Side-chain changes in a nanobody against a DUF4783 protein

A tyrosine on one of the target's strands stood out at this site, offering the starting binder both a packing surface and a hydrogen bond. The target was a DUF4783 domain-containing protein from a Saprospiraceae bacterium, and the binder was a 121-residue nanobody. The structures and binding effects described here, however plausible, were computed and never measured.

Target sequence: MMSNAFYTLKLTFVSLFLLFVTSSNAQTESGFFNALKNNDASGLQMYLQDQVDLCIIDNQQILLKKVALDKISDFLSTNKITNIEVMHKGASKDKSSQYKVAKITTSNGPFRFFVYSTSQEMGPKSVKEIRIDKF

Starting nanobody: QVQLQESGGGLVQAGGSLRLSCAASGRGVIIIEMGWYRQAPGKERELVATIFGYSSTHYADSVRGRFTIARDNAKNTVYLQMNSLNPEDTAVYYCNAEVYSPDEDLVYDYWGQGTQVTVSS

Modelled complex:
Amino acid sequence: MMSNAFYTLKLTFVSLFLLFVTSSNAQTESGFFNALKNNDASGLQMYLQDQVDLCIIDNQQILLKKVALDKISDFLSTNKITNIEVMHKGASKDKSSQYKVAKITTSNGPFRFFVYSTSQEMGPKSVKEIRIDKF
Amino acid sequence: QVQLQESGGGLVQAGGSLRLSCAASGRGVIIIEMGWYRQAPGKERELVATIFGYSSTHYADSVRGRFTIARDNAKNTVYLQMNSLNPEDTAVYYCNAEVYSPDEDLVYDYWGQGTQVTVSS
Repeated sequence: MMSNAFYTLKLTFVSLFLLFVTSSNAQTESGFFNALKNNDASGLQMYLQDQVDLCIIDNQQILLKKVALDKISDFLSTNKITNIEVMHKGASKDKSSQYKVAKITTSNGPFRFFVYSTSQEMGPKSVKEIRIDKF
Repeated sequence: QVQLQESGGGLVQAGGSLRLSCAASGRGVIIIEMGWYRQAPGKERELVATIFGYSSTHYADSVRGRFTIARDNAKNTVYLQMNSLNPEDTAVYYCNAEVYSPDEDLVYDYWGQGTQVTVSS
């Protein structure tokens, strides 16, 4: 009876650790990147703040969400994504924000995609900055 | 292999202003966060201001309202506008950049050589 309780506790701890790891990976490749992967700029809308700092190549602008989505849609219409690989994830030094760097492979070659979120997770209205550069 | 080039330090009277600049050079890297730190004689280096991305700023309480950090993404340059300076602002100011290197898949901190700011009474 005591040995079964001891093994049950160990298994529960290991299971919780594995669940946290898988949940974190699933959340980092969630709806934002699924929409992007499907070339669906409108699917990004729920993740954007009302104003977004958007940089496509050398053209940086702080834009209302709708205008930013139009420019991202234009980019995707001429650079159709075929693959996304998240290369790096990190947080600001005060840990209030996070970023992801991805390689996006497109019909016109690879680009580097940077997304900056002002929350611990990439949730609704959390994305403040997007940068797309030549890879 | 990022190099930070600082400028704009010097001697100024109390109540005056200075603007520091720090240009980051390097190819094929992403600058995640830039900032200014300072160290007065006999004290530890302390954060002054940081900018995460292009627009997310943070300031030490002692400089809030007097100092402004801004980033020029076209030049990979960060500026620190310092207004209403007082003698307690006298220190060596260091530029810092946190940089992601895609080729190595690593994050590095780079530091400038420092620039002296002296505020006379």

Numbering is sequential along each chain and follows no antibody scheme. The tyrosine, target Y116, met F52 and S56 of the binder's CDR2. In CDR1, I30, I32 and E33 lay against target R112, Y99 and K93, respectively, while CDR3 reached target H88, K93, V101 and R112. This design was the first running best.

In trial 1, the N96M+V107H variant was predicted to bind worse and was dropped. In CDR3, N96 had hydrogen-bonded to target K93, and V107 had rested on target H88. Methionine is a poor substitute for a hydrogen-bonding amide, but the variant could not be placed reliably, so the cause stayed open.

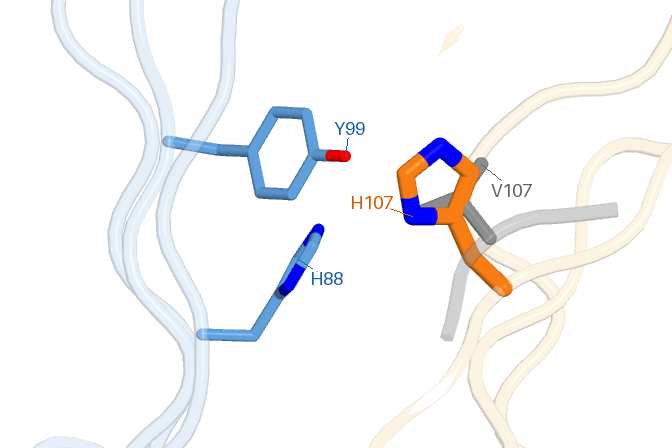
V107H near target H88 and Y99, with the old side chain in gray, the new one in orange and target residues in blue. In every panel, a dashed line is a polar contact in that particular model; the text follows the consensus of the predictions, so the two can differ.

When I32L+E33V was applied in trial 2, predicted binding fell steeply. These CDR1 positions had supplied packing against target Y99 and a hydrogen bond to the backbone of target K93, respectively. A valine side chain cannot make that bond, and leucine branches differently from isoleucine. Without a dependable model of the complex, neither explanation could be checked.

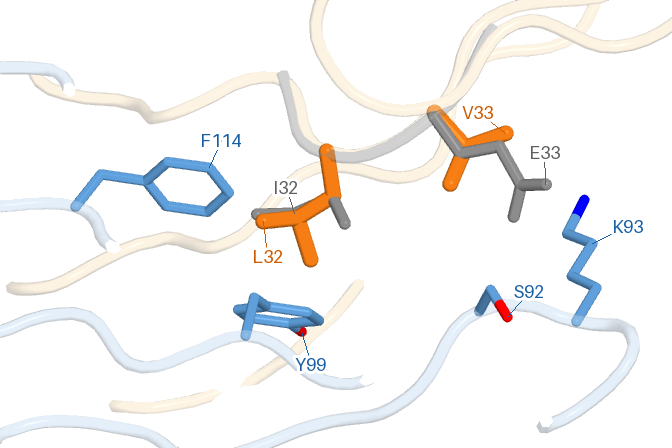
I32L+E33V, laid onto the earlier design's pose, beside target K93, Y99 and F114.

With I31V+Y100N in trial 3, the modelled association seemed to deteriorate sharply. I31 in CDR1 had only grazed target R131, whereas Y100 in CDR3 had covered target H88 and V101. Losing the broad aromatic ring was the likelier cost, though the variant's position on the target was uncertain.

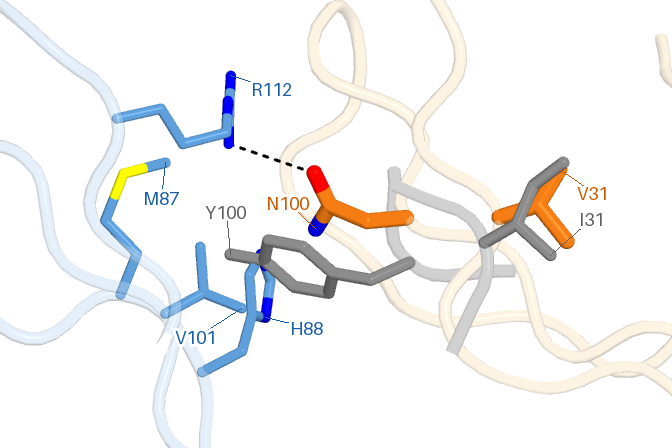
I31V+Y100N with target M87, H88, V101 and R112.

With the running best as the baseline, F52M+Y100H lowered predicted affinity in trial 4. In CDR2, methionine kept the phenylalanine's contacts with target S92, Y99 and Y116 but not A91. Histidine still lay on target H88 and V101 and also reached R112. The binder shifted, making some new contacts but losing hydrogen bonds to target E129 and Q60, which may have outweighed them.

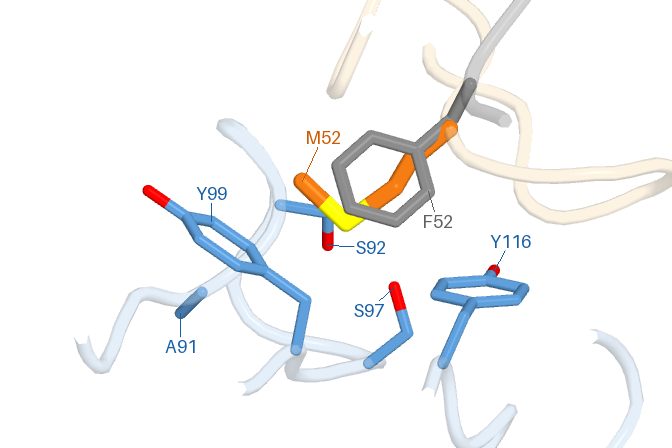
F52M among target A91, S92, Y99 and Y116.

In trial 5, the P102M+D109P variant was predicted to bind far better and became the running best. Both changes were in CDR3. P102 had simply leaned on target R112, while M102 packed against R112 and D133 and hydrogen-bonded to R112 through its backbone. Removing proline may have freed the loop to make that bond.

At binder position 109, proline gave up the salt bridge to target K93 and found no lasting contact. The binder settled into a new pose in which E33 also left K93, I30 moved from target R112 to R131, and Y54 met target Y116 and K128. Those original links to K93 thus appeared dispensable, although neither change could be credited alone.

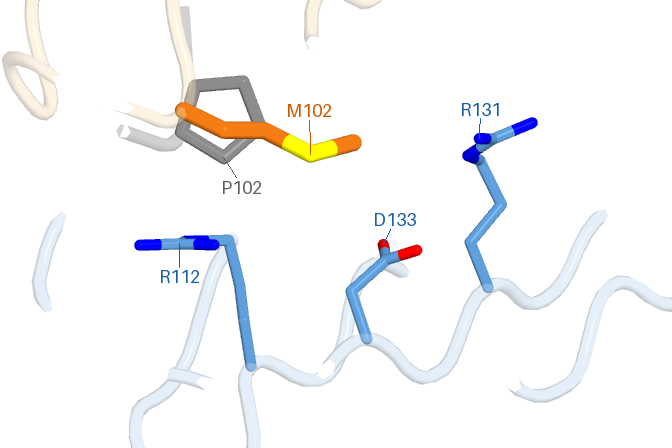
P102M, with the old binder laid onto the new pose, beside target R112, R131 and D133.

When I32L+D105P was applied to this new running best in trial 6, computed binding went far down. L32 kept target Y99 and added F114, but proline in CDR3 only brushed target M87, where D105 had packed. Binder Y100 and M102 both lost their hydrogen bonds to target R112, suggesting that a rigid residue at 105 may have distorted the loop.

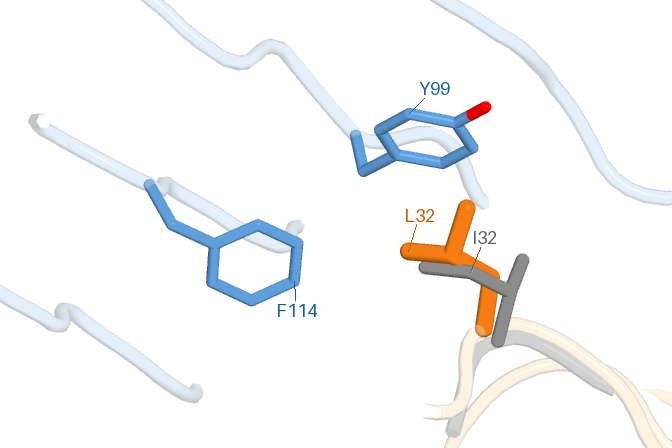
I32L beside target Y99 and F114.

With F52Y+Y100E in trial 7, the predicted association deteriorated badly. F52 had been nestled among target G90 to S92, S97 to Y99, and Y116, perhaps leaving no room for an added hydroxyl. Glutamate might have paired with target R112, but it lacks the ring that had covered H88 and V101. No trustworthy pose emerged to test either idea.

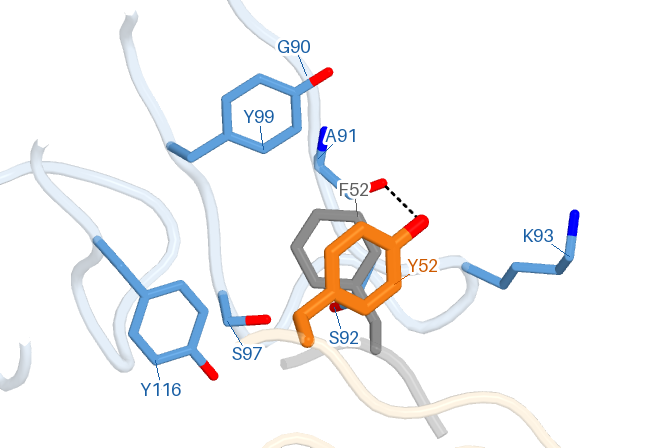
F52Y among target G90, A91, S92, Y99 and Y116.

Against the running best, Y54M+S56R lowered computed affinity in trial 8. In CDR2, Y54 had contacted target Y116, K128 and E129. In a shifted pose, methionine kept E129 but traded the others for D53 and Q60. R56 merely repeated the serine's hydrogen bonds to target S96 and S97. Binder E33 returned to target K93, while F52 lost target A91 and M102 lost target D133, apparently a poor exchange.

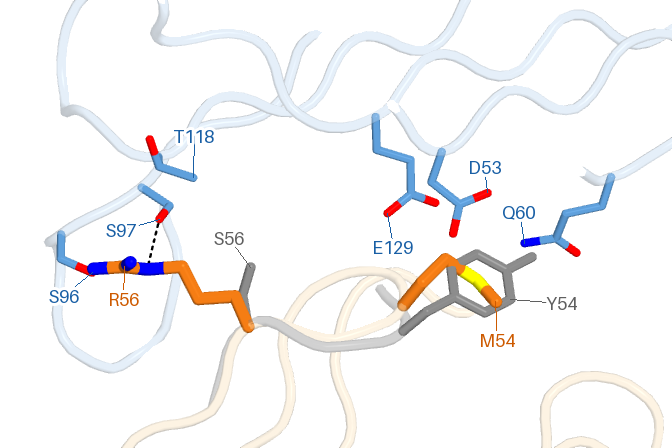
Y54M+S56R, with the old binder laid onto the new pose, near target D53, Q60, S96, S97 and E129.

In trial 9, the Y54L+S55D variant was predicted to bind better and was carried forward. Leucine preserved the tyrosine's packing against target Y116, K128 and E129, though not its hydrogen bonds. S55 had hardly reached target Y116, whereas aspartate hydrogen-bonded to it and formed a salt bridge with target K128. A carboxylate suits this pairing of a hydroxyl and a positive charge, and it plausibly contributed. Elsewhere, binder F52, N73 and D105 gained polar links to target Y116, D53 and R112, respectively.

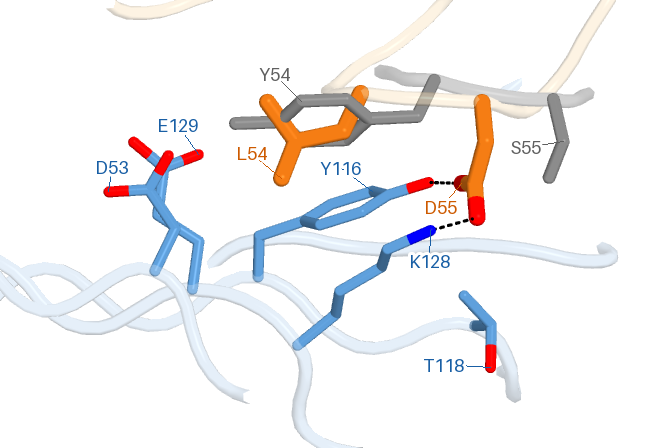
Y54L+S55D beside target Y116, K128 and E129.

Once I30T+S56I was added in trial 10, predicted binding dropped a long way. In CDR1, the smaller threonine held target F114 but lost R131. Binder position 56 only skimmed the target around S92 to S97 with either side chain. Nearby, however, L54 came off target Y116 and E129, and F52 lost its backbone hydrogen bond to Y116, so the branched isoleucine may have disturbed CDR2.

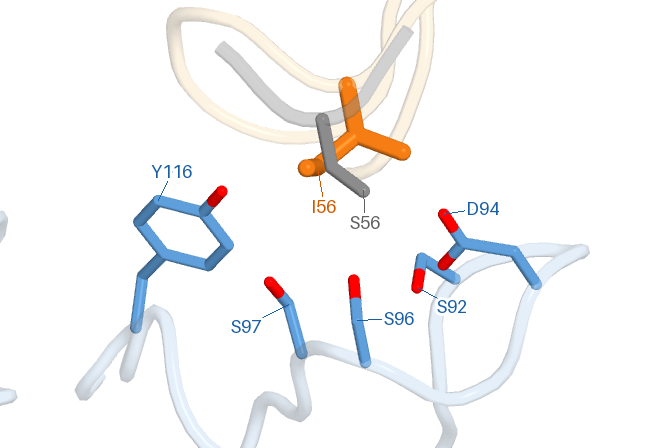
S56I near target S92, D94, S96, S97 and Y116.

With F52I+Y100S in trial 11, the modelled association seemed much weaker. Of the broad target patch under F52, isoleucine retained only S92 and Y116. Serine hydrogen-bonded to target H88 and touched V101 but no longer reached R112. The binder moved, and L54 left target Y116 and K128. The smaller side chains probably could not fill the space that the rings had occupied.

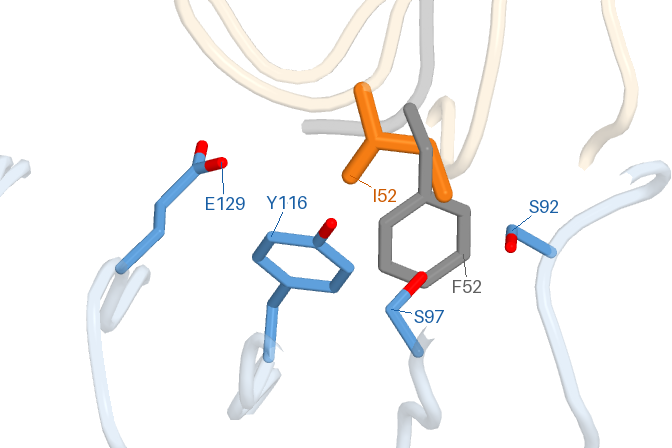
F52I, with the old binder laid onto the new pose, near target S92, S97 and Y116.

Relative to the running best, F52Q+V107Y greatly lowered predicted affinity in trial 12. A flexible amide replaced the ring lying against target Y99 and Y116, and a bulky tyrosine replaced a valine that had scarcely met target Y99. Lost aromatic packing was a reasonable suspect, but the modelled complex was too uncertain to show it.

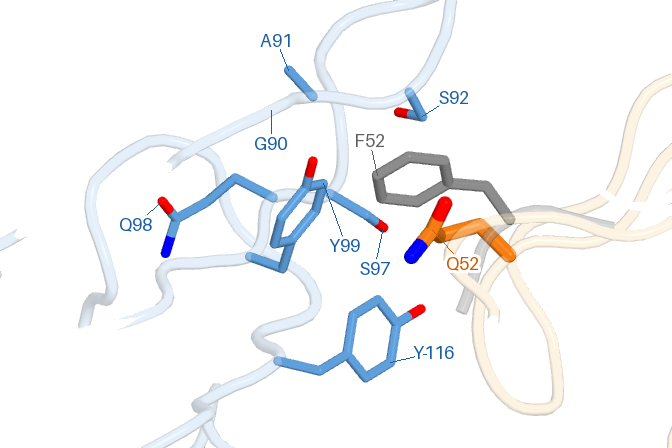
F52Q, laid onto the earlier design's pose, among target A91, S92, Y99 and Y116.

In trial 13, the V29I+Y108A variant was computed to bind better and took over as the running best. Neither position 29 in CDR1 nor 108 in CDR3 touched the target consistently, before or after. Binder D105 exchanged its salt bridge with target R112 for a hydrogen bond to target H88. The contacts did not explain the gain, though an effect on loop shape was possible.

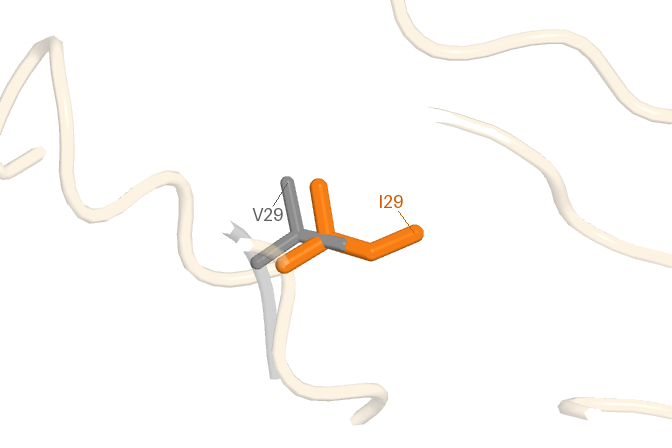
V29I, with no target residue close enough to be drawn.

When L54Y+D55T was applied in trial 14, expected binding went down. The restored tyrosine hydrogen-bonded to target D53 and E129, but of the leucine's packing partners it kept only Y116. Threonine lost the aspartate's hydrogen bond to target Y116 and its salt bridge to K128, and framework N73 lost its bonds to target D53 and E129. The tyrosine's new bonds apparently could not make up the difference.

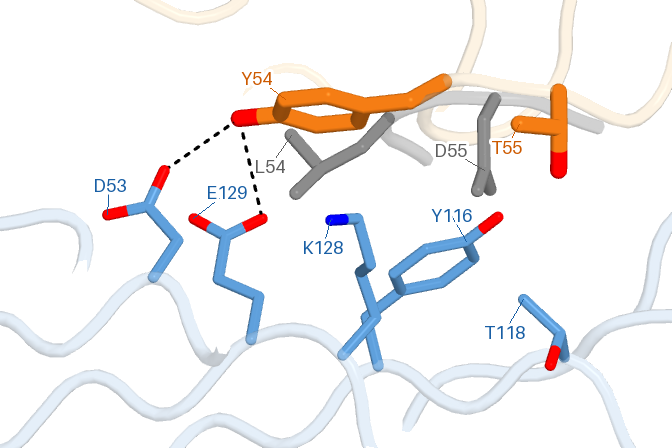
L54Y+D55T beside target D53, Y116, K128 and E129.

With D55Q+V107Q in trial 15, the computed association worsened greatly. Q55, longer than aspartate and uncharged, lay against target T118 instead of engaging Y116 and K128. Q107 gave up the valine's contact with target H88. Binder Y100 and M102 also lost their hydrogen bonds to target R112, so both CDR2 and CDR3 may have contributed to the decline.

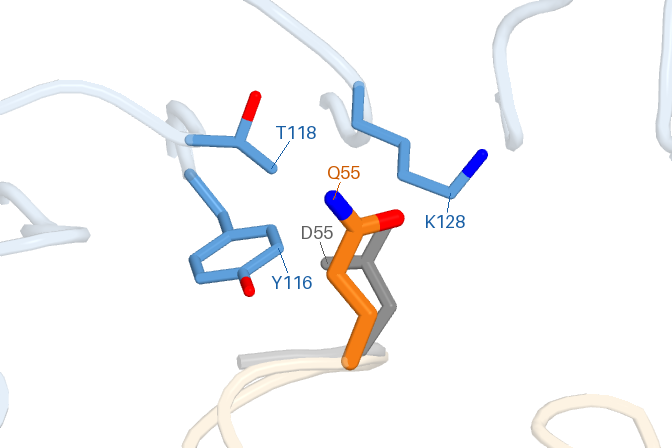
D55Q near target Y116, T118 and K128.

With the running best as the baseline, L54I+D105F sharply lowered modelled affinity in trial 16. Isoleucine touched the same target residues as leucine. F105 kept a backbone hydrogen bond to target H88 and reached F135, but lost the aspartate's side-chain bond to H88 and its packing against M87 and H88. The bonds from binder Y100 and M102 to target R112 disappeared again, pointing tentatively to CDR3 as the source of the loss.

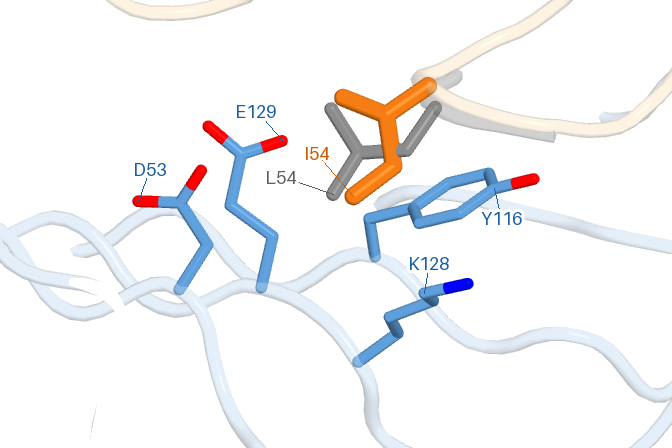
L54I beside target D53, Y116, K128 and E129.

When D55W+Y100L was applied in trial 17, predicted binding fell heavily. Tryptophan still lay against target Y116 and K128, and leucine against target H88 and V101. Gone, however, were the salt bridge to K128 and the hydrogen bonds to Y116 and R112, including the one from binder M102. Hydrophobic bulk seemed unable to stand in for those polar contacts.

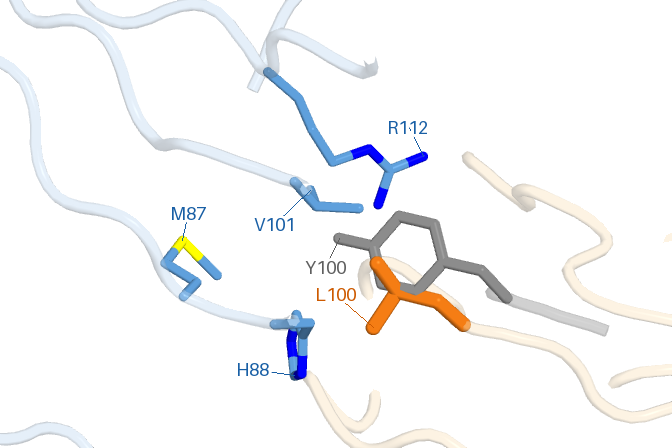
Y100L with target M87, H88, V101 and R112.

The best design overall came from trial 13 and carried V29I+Y54L+S55D+P102M+Y108A+D109P. It was predicted to bind far better than the start, and its interface was modelled with confidence.

Final nanobody: QVQLQESGGGLVQAGGSLRLSCAASGRGIIIIEMGWYRQAPGKERELVATIFGLDSTHYADSVRGRFTIARDNAKNTVYLQMNSLNPEDTAVYYCNAEVYSMDEDLVAPYWGQGTQVTVSS

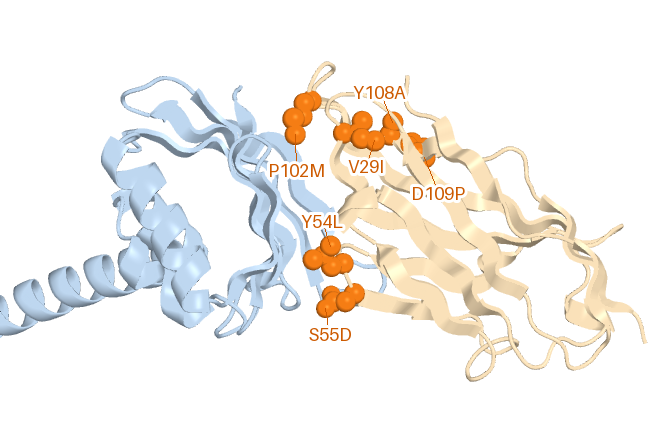
The final complex, with the target in pale blue, the binder in pale orange and the side chains that differ from the start as orange spheres.

The predictions favored a binder with aromatic anchors flanked by well-placed polar contacts, although changes always came in pairs and each single-position preference remained an inference. In CDR2, they favored phenylalanine at 52 against target A91, S92, S97 to Y99, and Y116. Beside it, leucine at 54 supplied packing, and a short acidic side chain at 55 engaged target Y116 and K128. In CDR3, they favored tyrosine at 100 across target H88, V101 and R112, methionine at 102 against R112 and D133, and aspartate at 105 and a compact valine at 107 beside H88. Binder I30 and I32 added packing against target F114, R131 and Y99, and framework N73 bonded to target D53 and E129. Binder I29, A108 and P109 came with predicted gains without steady contacts of their own.

The predictions disfavored every pair that replaced binder F52, Y100 or D55, even with another aromatic or polar residue. They also disfavored variants in which binder M102 lost its backbone hydrogen bond to target R112, whatever new packing appeared in return.